# Side-chain swaps in a nanobody directed at a DUF218 protein

The target is a DUF218 domain-containing protein from Ceratobasidiaceae, possibly a single domain of it.

Target sequence: MDHLIMVPGHAIWKGGDPSEYEKDSEWVLDVAQAGRGNPKAFYAHIAKGAELALADKNSLLVFSGGQTRKPTHLTEAQSYLSLALASKLLPTTSSDTFLRATTEDFALDSYQNLIFSIARFKERTGRYPNRITVVGFGVKKQRFEKLHARAIRWPVKSFSYVGVDVVDQVDLEVAEDGEHKNGFIPYMHDLYGCHDFLAAKRRSRNSAARFHPYYTSAPELVGLLDWCPPSRHLLFSGPLPWSRRA

Starting nanobody, numbered sequentially along the chain: QVQLVESGGGLVQAGGSLRLACIASGRGASYYDRAWFRQAPGKEREFVAAISSVDGSTYYGESVKGRFTISRDNAKNTVYLQMNRLKPEDTAVYFCAADRVIFLFYESSEDIDFWGQGTQVTVSS

Structure prediction before any mutation:
């Protein structure tokens, strides 16, 4: 396997009737997510991720997202995988499980979705990926391609962001403005999400005190995982499995 | 999606001045950092100046610092390059650029999302 297909989670499916996936009541949502039709998009991301995984036998599908909501023990990742299986988007039999899909259960934000999924890929395959495809909201493409991938010095030519949106989403201009103010600008000022505003958001999403194993399971990434520079724009310059410092 | 059109190039005597303009159109153009690059014949494209979409901060290449000024008119989605005390070495095609992160990673032309067609500036001795 050499291709990471990553689907970041945005909420937690409650595990009810999979045919009712569009209803807000079937999800544990943040207040800002309610009444916006977001569950249709969550499902569309899951379905696209599954489609890409089935089309590439060298891929590992990783649903990524931790236990980010207080009223449930589930992670975003586990809930996404559960919906994919319950909706028959991935092949299963009574005795067999689709072995090219898994969960990354510790990420608390979009930067962690990326770096933790790379570590999870290493855990499952014994190697780091050569290619990454992220499936998510179209408005987040620039955040992933211009900020997150660059923060970890991932080669531009081997990183793809597939935007999947549904036709009855909110006004695109409103969504773009919200992404600019609340996503892109904060990460532009804090590439690794480890200061002030972004650090506070990350801490608030981990009320269940779940701590990731990647220091042990992906030791080549320890320098990057610990990187939180005083100069918020300073890139990590140490060795990485996909990029060597000259 | 974002389209960039340059104007204001031409022939000028050494020591003279020119003002280049770059008009942006398209959805979300205001969110993009803007920059000028230049390319002389037989040379690689060189960074000239950039202006941040967030706070209007500016950055200049060493060869033009103190002589060139970049500015932005948000109402017209237009960025200007005021070029003073021009030298024959400034002769080049000047390209307008737009990208979300020029101000952070301003040395790399390979990652630029949008380019204009370029405008010729020729400085005679």
């Amino acid at each position: 396997m050499d291709h990471l297909i990553m689907v970041p989670g945005h909420a937690i499916w409650k595990g009810g009737d999979p045919s009712e996936y569009e209803k807000d009541s079937e999800w544990v949502l943040d207040v800002a997510q309610a009444g916006r039709g977001n569950p249709k998009a969550f499902y569309a991301h899951i379905a696209k991720g599954a489609e890409l995984a089935l089309a590439d036998k060298n891929s590992l599908l990783v649903f990524s997202g931790g236990q980010t909501r207080k009223p449930t023990h589930l992670t975003e990742a586990q809930s996404y995988l559960s919906l994919a299986l319950a909706s028959k988007l991935l092949p299963t039999t009574s005795s067999d499980t689709f072995l090219r899909a898994t969960t990354e259960d510790f990420a608390l934000d979009s930067y962690q979705n990326l770096i933790f999924s790379i570590a999870r890929f290493k855990e499952r395959t014994g190697r780091y990926p050569n290619r990454i495809t992220v499936v998510g909201f179209g408005v987040k493409k620039q955040r992933f391609e211009k900020l997150h991938a660059r923060a970890i010095r991932w080669p531009v030519k081997s990183f793809s962001y597939v935007g999947v949106d549904v036709v009855d989403q909110v006004d695109l201009e409103v969504a773009e403005d919200g992404e600019h103010k609340n996503g892109f600008i904060p990460y532009m000022h804090d590439l690794y999400g480890c200061h002030d505003f972004l650090a506070a958001k990350r801490r608030s999403r981990n009320s269940a005190a779940r701590f990731h194993p990647y220091y042990t399971s992906a030791p080549e990434l320890v320098g990057l995982l610990d990187w939180c520079p005083p100069s918020r724009h300073l890139l990590f310059s140490g060795p990485l499995p996909w990029s060597r410092r000259a | 999606q974002v389209q960039l059109v340059e104007s204001g190039g031409g022939l000028v005597q050494a020591g003279g001045s020119l003002r280049l303009a770059c008009i942006a159109s398209g959805r979300g153009a205001s969110y993009y950092d803007r920059a000028w690059f230049r390319q002389a014949p037989g040379k690689e494209r060189e960074f000239v100046a950039a202006i941040s979409s967030v706070d209007g901060s500016t950055y200049y290449g060493e060869s033009v610092k103190g002589r060139f000024t970049i500015s932005r008119d948000n109402a017209k989605n237009t960025v200007y390059l005021q070029m003073n005390r021009l030298k024959p070495e400034d002769t080049a095609v000047y390209f307008c650029a737009a990208d979300r992160v020029i101000f952070l990673f301003y040395e790399s032309s390979e990652d630029i999302d949008f380019w204009g067609q370029g405008t010729q500036v020729t400085v005679s001795s």

All structures and binding effects described here are inferred by computation, and none has been measured.

## Trial 1. Position 28

Swapping G to R at position 28, in CDR1, leaves the nanobody a stronger predicted binder. The glycine makes no lasting contact, whereas the arginine forms a salt bridge with the target's D177 and a hydrogen bond to the backbone of its E173. A long, positive side chain plausibly suits this acidic stretch of helix. In CDR3, the binder's D99 also gains a salt bridge with the target's R150, though L104 loses touch with the target's M188. This variant becomes the working design.

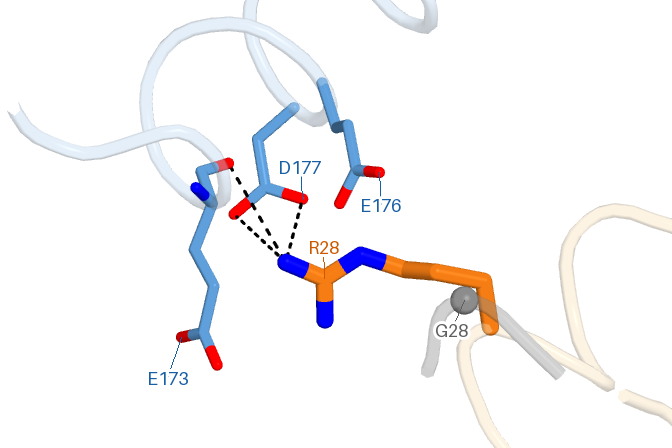
G to R at position 28 beside the target's E173, E176 and D177, with the old side chain gray, the new one orange and target residues blue. The close-ups each come from a single predicted structure, whose polar contacts are dashed; the text counts only contacts that most of the models share.

## Trial 2. Position 55

Carrying D to N at position 55, in CDR2, the nanobody is predicted to bind far more weakly than the working design. The aspartate only grazes the target's H233, and the asparagine holds no contact. Further off, the binder's D99 and V101 lose their polar bonds to the target's R150, and V101 leaves M188. The swap keeps the shape and removes the charge, so the charge may matter, but so faint a local contact hardly explains the size of the loss. D55 stays.

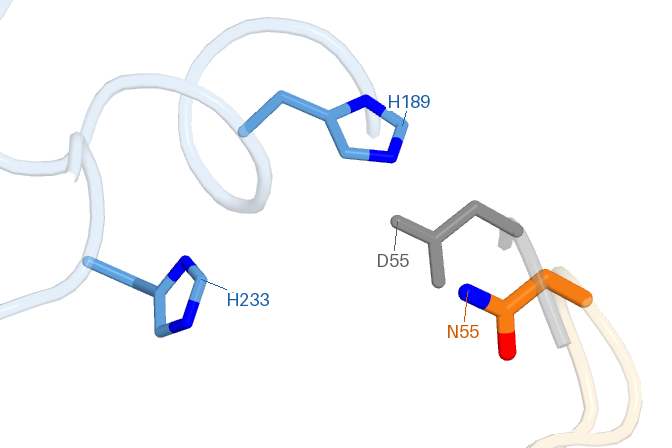
D to N at position 55, with the target's H189 and H233.

## Trial 3. Position 100

With R to F at position 100, in CDR3, computed binding comes out weaker than for the working design. The arginine does double duty, lying against the target's Q142, K146 and F184 while hydrogen bonding to Q142 and H180. Phenylalanine still rests on Q142 and F184 but cannot supply those hydrogen bonds. The site seems to need a polar tip as well as a surface for packing, and R100 is retained.

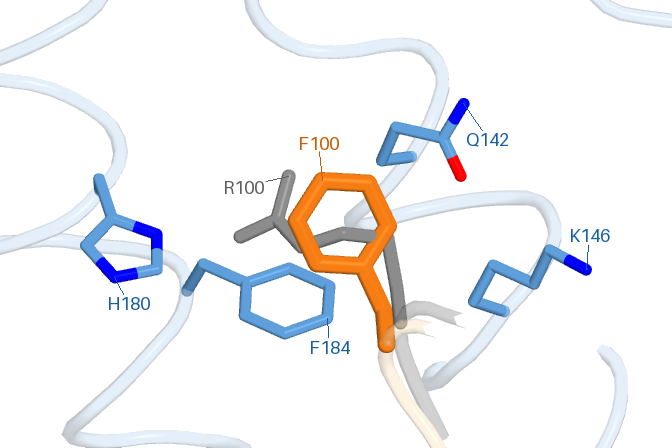
R to F at position 100, with the target's Q142, K146, H180 and F184.

## Trial 4. Positions 99, 100 and 104

Three CDR3 swaps, D to Y at position 99, R to Y at position 100 and L to I at position 104, leave the nanobody a much weaker predicted binder. No reliable pose emerges, so new contacts cannot be read. In the working design, D99 pairs with the target's K146 and R150, R100 hydrogen bonds to Q142 and H180, and L104 lies against L191 and H233. Trading neighboring charges for bulky rings could be costly, but the blame cannot be divided. None of the swaps is kept.

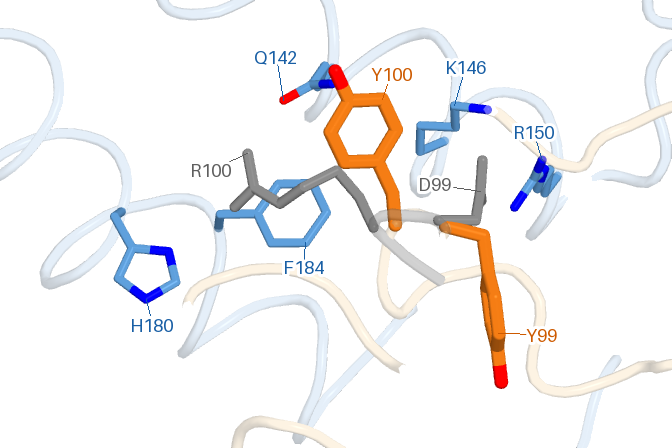
D to Y at position 99 and R to Y at position 100, laid onto the earlier design's pose, with the target's Q142, K146, R150, H180 and F184.

## Trial 5. Position 31

Carrying Y to S at position 31, in CDR1, the nanobody is expected to bind far more weakly than the working design. The tyrosine rests against the target's H180 and hydrogen bonds to D177, while the serine variant cannot be placed with confidence. Serine retains a hydroxyl but lacks the ring, and is probably too short to cover the same surface. Y31 remains.

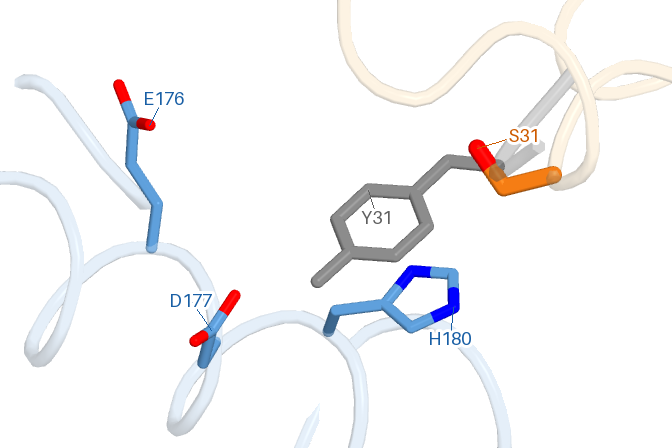
Y to S at position 31, with the target's E176, D177 and H180.

## Trial 6. Position 111

With D to V at position 111, in CDR3, predicted binding comes out about equal to that of the working design. The aspartate makes backbone hydrogen bonds with the target's K146 and R150, and valine preserves the one with K146. The binder's V101 also loses its backbone bond with R150. Backbone bonding depends little on side-chain identity, which may explain the tolerance. The working design is unchanged.

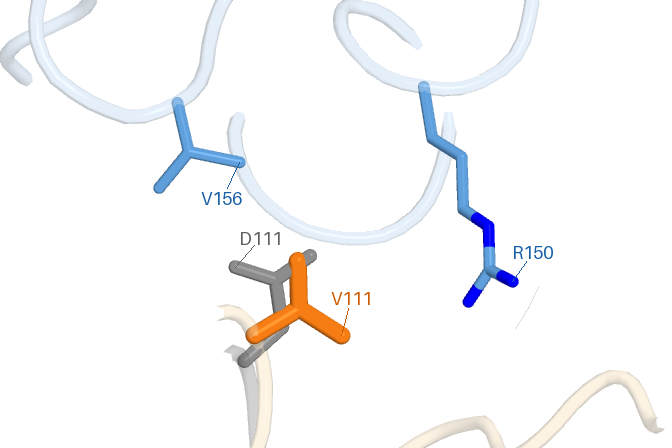
D to V at position 111, with the target's R150 and V156.

## Trial 7. Position 103

Swapping F to S at position 103, in CDR3, leaves the nanobody a stronger binder by prediction. The phenylalanine sits against the target's M188 and H233, whereas serine merely brushes M188. The binder's neighboring L104 now settles onto M188, suggesting that the ring was occupying room the leucine can use better. The gain comes even though the binder's D99 and V101 lose their polar bonds to the target's R150. S103 joins R28 in the working design.

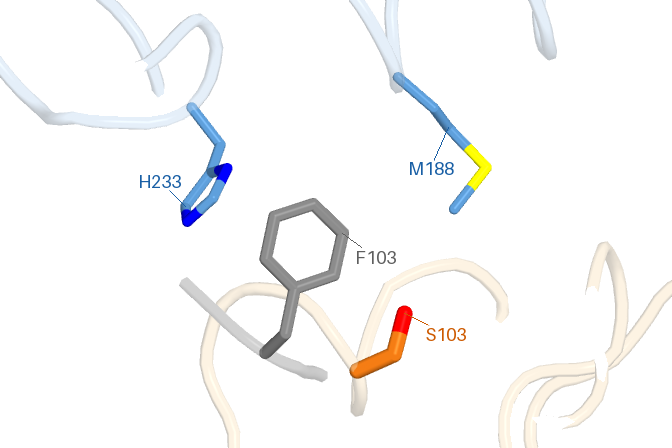
F to S at position 103, with the target's M188 and H233.

## Trial 8. Positions 31 and 32

Carrying Y to K at position 31 and Y to L at position 32, both in CDR1, the nanobody is a far weaker modelled binder than the working design. Lysine still touches the target's H180, but the hydrogen bond to D177 goes and no salt bridge replaces it. Leucine cannot make Y32's hydrogen bond to the target's Q142, and the binder's R100 loses its own bond to that residue. Either swap could be responsible, and both tyrosines stay.

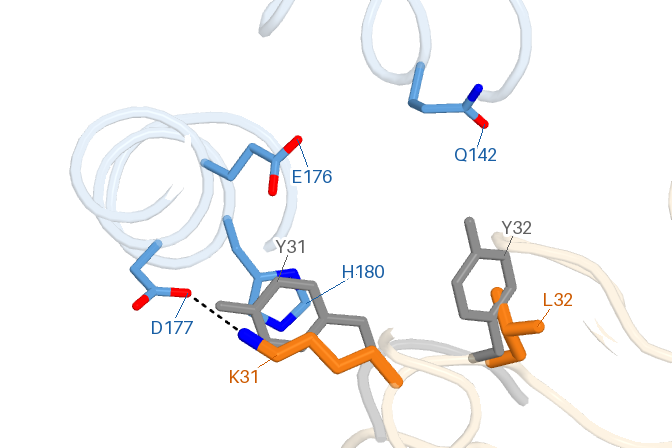
Y to K at position 31 and Y to L at position 32, with the target's Q142, E176, D177 and H180.

## Trial 9. Position 31

With Y to S at position 31, now alongside S103, computed binding comes out far weaker than for the working design. This time a pose is obtained, but it has shifted. Serine scarcely reaches the target's H180 and misses D177, while the binder's Y32 and R100 both let go of the target's Q142. The ring at position 31 thus appears to help hold other contacts in register. The swap is dropped.

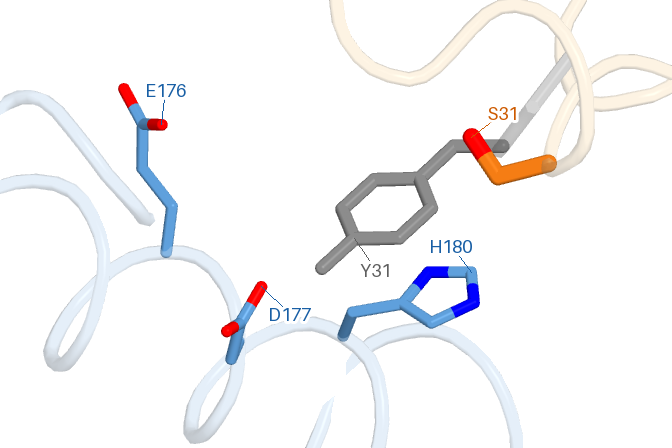
Y to S at position 31, shown beside the target's E176, D177 and H180.

## Trial 10. Positions 31 and 54

Swapping Y to R at position 31 and V to I at position 54, in CDR2, leaves the nanobody a much weaker predicted binder. Its placement is too uncertain for contacts to be assigned. The swaps remove the ring that lies on the target's H180 and enlarge the side chain that meets M188. The serine trials make position 31 the likelier cause, although the isoleucine is not tested alone. Neither is carried forward.

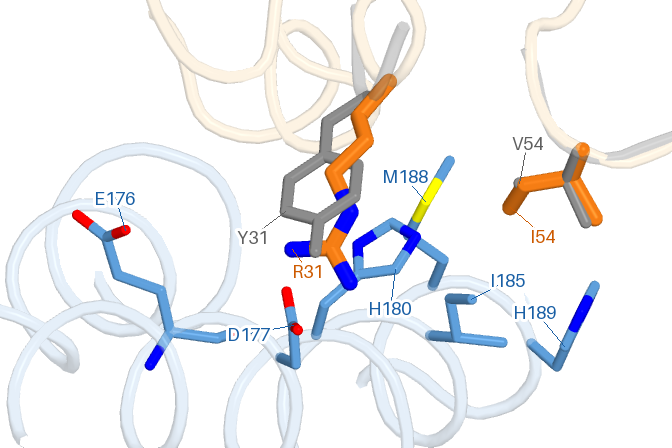
Y to R at position 31 and V to I at position 54, laid onto the earlier design's pose, with the target's E176, D177, H180, I185, M188 and H189.

## Trial 11. Position 105

Carrying F to L at position 105, in CDR3, the nanobody is predicted to bind far more weakly than the working design. Phenylalanine spans the target's helical R150 and its loop residue L235, while leucine reaches only R150. Both side chains are hydrophobic, so the difference probably lies in reach and shape. A flat ring can also lie favorably against an arginine. F105 is retained.

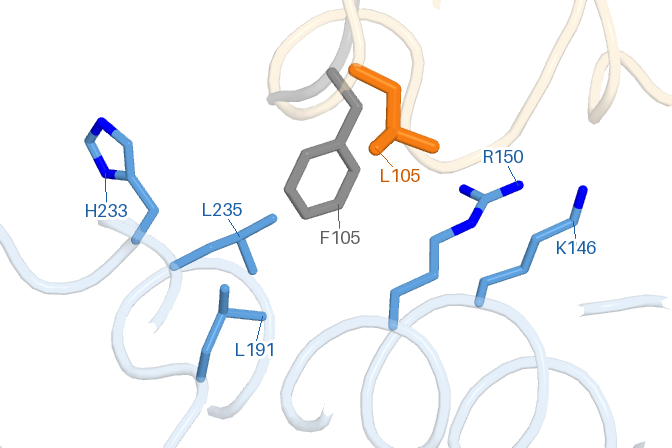
F to L at position 105, with the target's K146, R150, L191, H233 and L235.

## Trial 12. Position 104

With L to P at position 104, in CDR3, modelled binding comes out weaker than for the working design. The leucine nestles against the target's M188 and H233, whereas proline makes no lasting contact and may bend the loop. The binder's adjacent F105 also comes away from the target's R150. D99 and V101 in the binder regain their polar bonds to R150, but these apparently do not repay the lost packing. L104 stays.

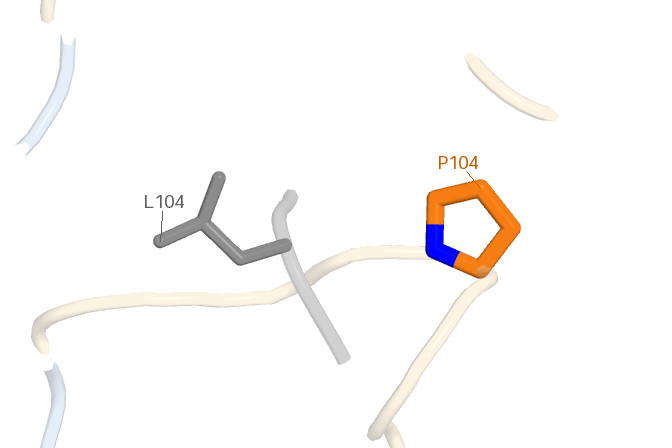
L to P at position 104, with the old binder laid onto the new pose and no target residue near enough to draw.

## Trial 13. Positions 31, 108 and 111

Swapping Y to S at position 31, together with S to L at position 108 and D to E at position 111 in CDR3, leaves the nanobody a far weaker predicted binder. No trustworthy pose results. Beforehand, S108 has no regular partner, and D111 touches the target's V156 and makes a backbone hydrogen bond with K146. Serine at position 31 is damaging by itself, so this trial says little about the other two swaps. All three are set aside.

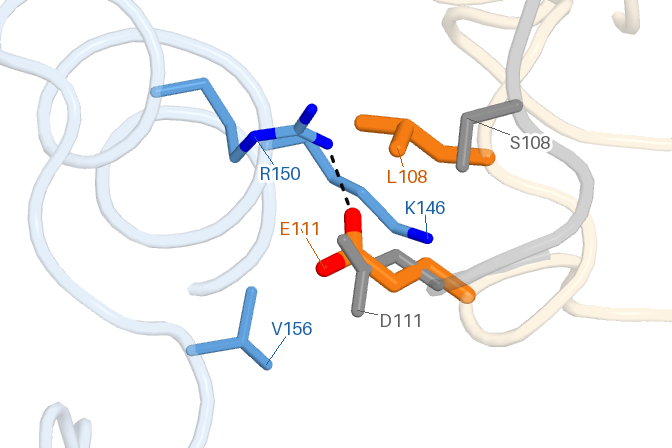
S to L at position 108 and D to E at position 111, with the target's K146, R150 and V156.

## Trial 14. Positions 28 and 31

Carrying R to Y at position 28 and Y to I at position 31, the nanobody is expected to bind much more weakly than the working design. The new tyrosine touches and hydrogen bonds to the target's D177, but gives up the arginine's salt bridges with E176 and D177 and its bond to the E173 backbone. Isoleucine keeps contact with the target's H180 only. The bond to the target's Q142 from the binder's Y32 disappears, and one from D113 appears. The lost charge and the lost ring may both contribute, and the working design stands.

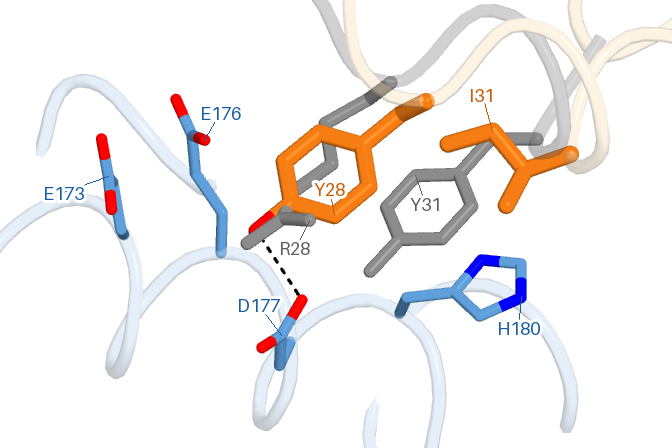
R to Y at position 28 and Y to I at position 31, with the target's E173, E176, D177 and H180.

## Trial 15. Positions 31, 108 and 111

With Y to W at position 31, S to D at position 108 and D to E at position 111, predicted binding comes out stronger than for the working design. Tryptophan forgoes the hydrogen bond to the target's D177 but spreads across E176, D177 and H180, suggesting that aromatic surface matters more here than the hydroxyl. D108 forms a salt bridge with the target's R150, where serine had no partner. E111 keeps the contacts with the target's K146 and V156 and also leans on R150. The binder's Y32 loses its bond to the target's Q142, so that bond seems dispensable. No single swap can be credited, and all three enter the working design.

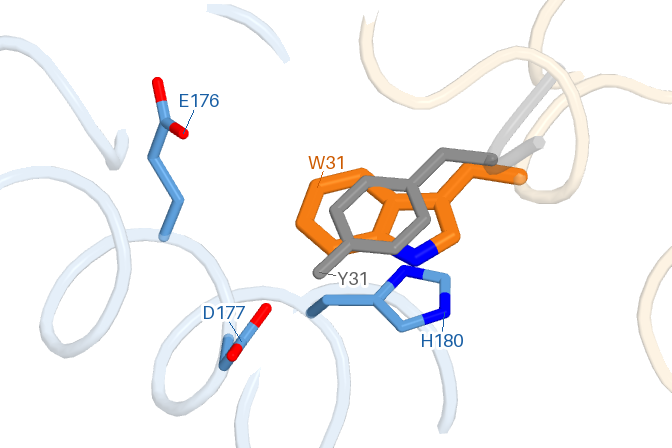
Y to W at position 31, with the target's E176, D177 and H180.

## Trial 16. Positions 55 and 104

Swapping D to E at position 55 and L to F at position 104 leaves the nanobody a weaker computed binder. Glutamate keeps the charge and skims the target's H189 and H233, where aspartate skims only H189. Phenylalanine meets the target's M188 and H233, just as leucine does. The extra bulk may fit less comfortably, but the contacts do not explain the decline. D55 and L104 remain.

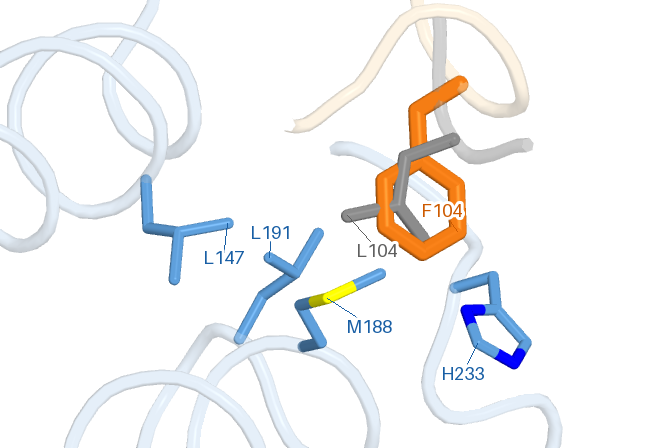
L to F at position 104, with the target's L147, M188, L191 and H233.

## Trial 17. Positions 29 and 106

Carrying A to L at position 29, in CDR1, and Y to W at position 106, in CDR3, the nanobody is predicted to bind more strongly than the working design. Neither position holds a contact with the target before or after. Elsewhere, the binder's R28 settles against the target's E176, S52 hydrogen bonds to R232, and L104 reaches L191. Meanwhile, R100 stops packing against the target's Q142, and E111 loses its backbone bond with K146. The larger side chains may act indirectly by shaping their loops, though their separate effects are unknown. Both are kept.

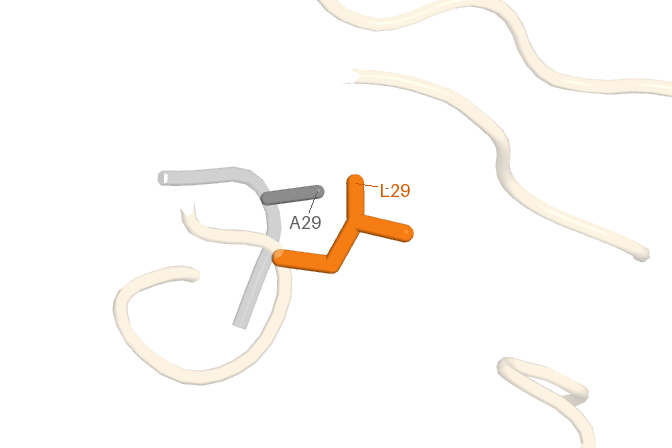
A to L at position 29, with no target residue close enough to be drawn.

## The resulting design

The design from trial 17 is the best overall, with a confidently modelled interface and far stronger predicted binding than the start. It carries R28, L29, W31, S103, W106, D108 and E111.

Final sequence: QVQLVESGGGLVQAGGSLRLACIASGRRLSWYDRAWFRQAPGKEREFVAAISSVDGSTYYGESVKGRFTISRDNAKNTVYLQMNRLKPEDTAVYFCAADRVISLFWEDSEEIDFWGQGTQVTVSS

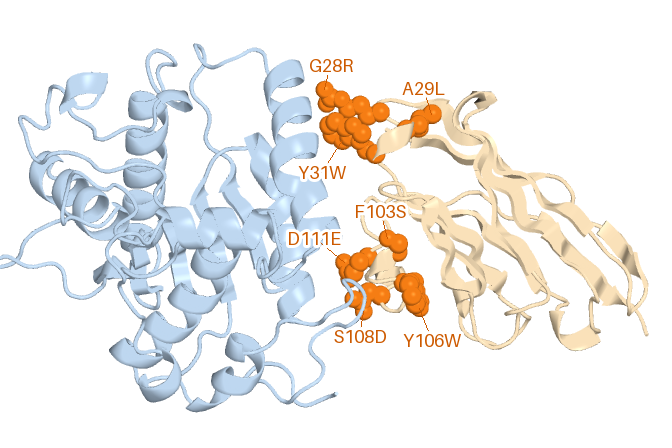
The whole final complex, with the target pale blue, the binder pale orange and the side chains that differ from the start as orange spheres.

## What this target wants from a binder

Along the target's acidic helix, the predictions favor positive charge and a broad ring from CDR1. The binder's R27 and R28 pair with E173, E176 and D177, while Y or W at position 31 covers H180. Every variant with a nonaromatic residue there fares much worse, although only serine is tested alone.

Around the target's K146 and R150, the favored design offers acidic partners from CDR3, with D99 and D113 facing K146 and D108 facing R150. Position 111 is more tolerant. At position 100, arginine is preferred to phenylalanine, probably because it both packs on the target's F184 and bonds to Q142 and H180.

On the target's hydrophobic surface, the predictions favor fit over bulk. The binder's V101 lies against L147, F184 and M188, L104 against M188 and L191, and F105 across R150, L191 and L235. Position 103 does better with serine than with phenylalanine. In CDR2, aspartate is favored at position 55, which in the final model pairs with the target's R232.

The predictions argue against removing the ring at position 31 or 105, placing proline at position 104, and neutralizing position 55, even with a side chain of nearly the same shape.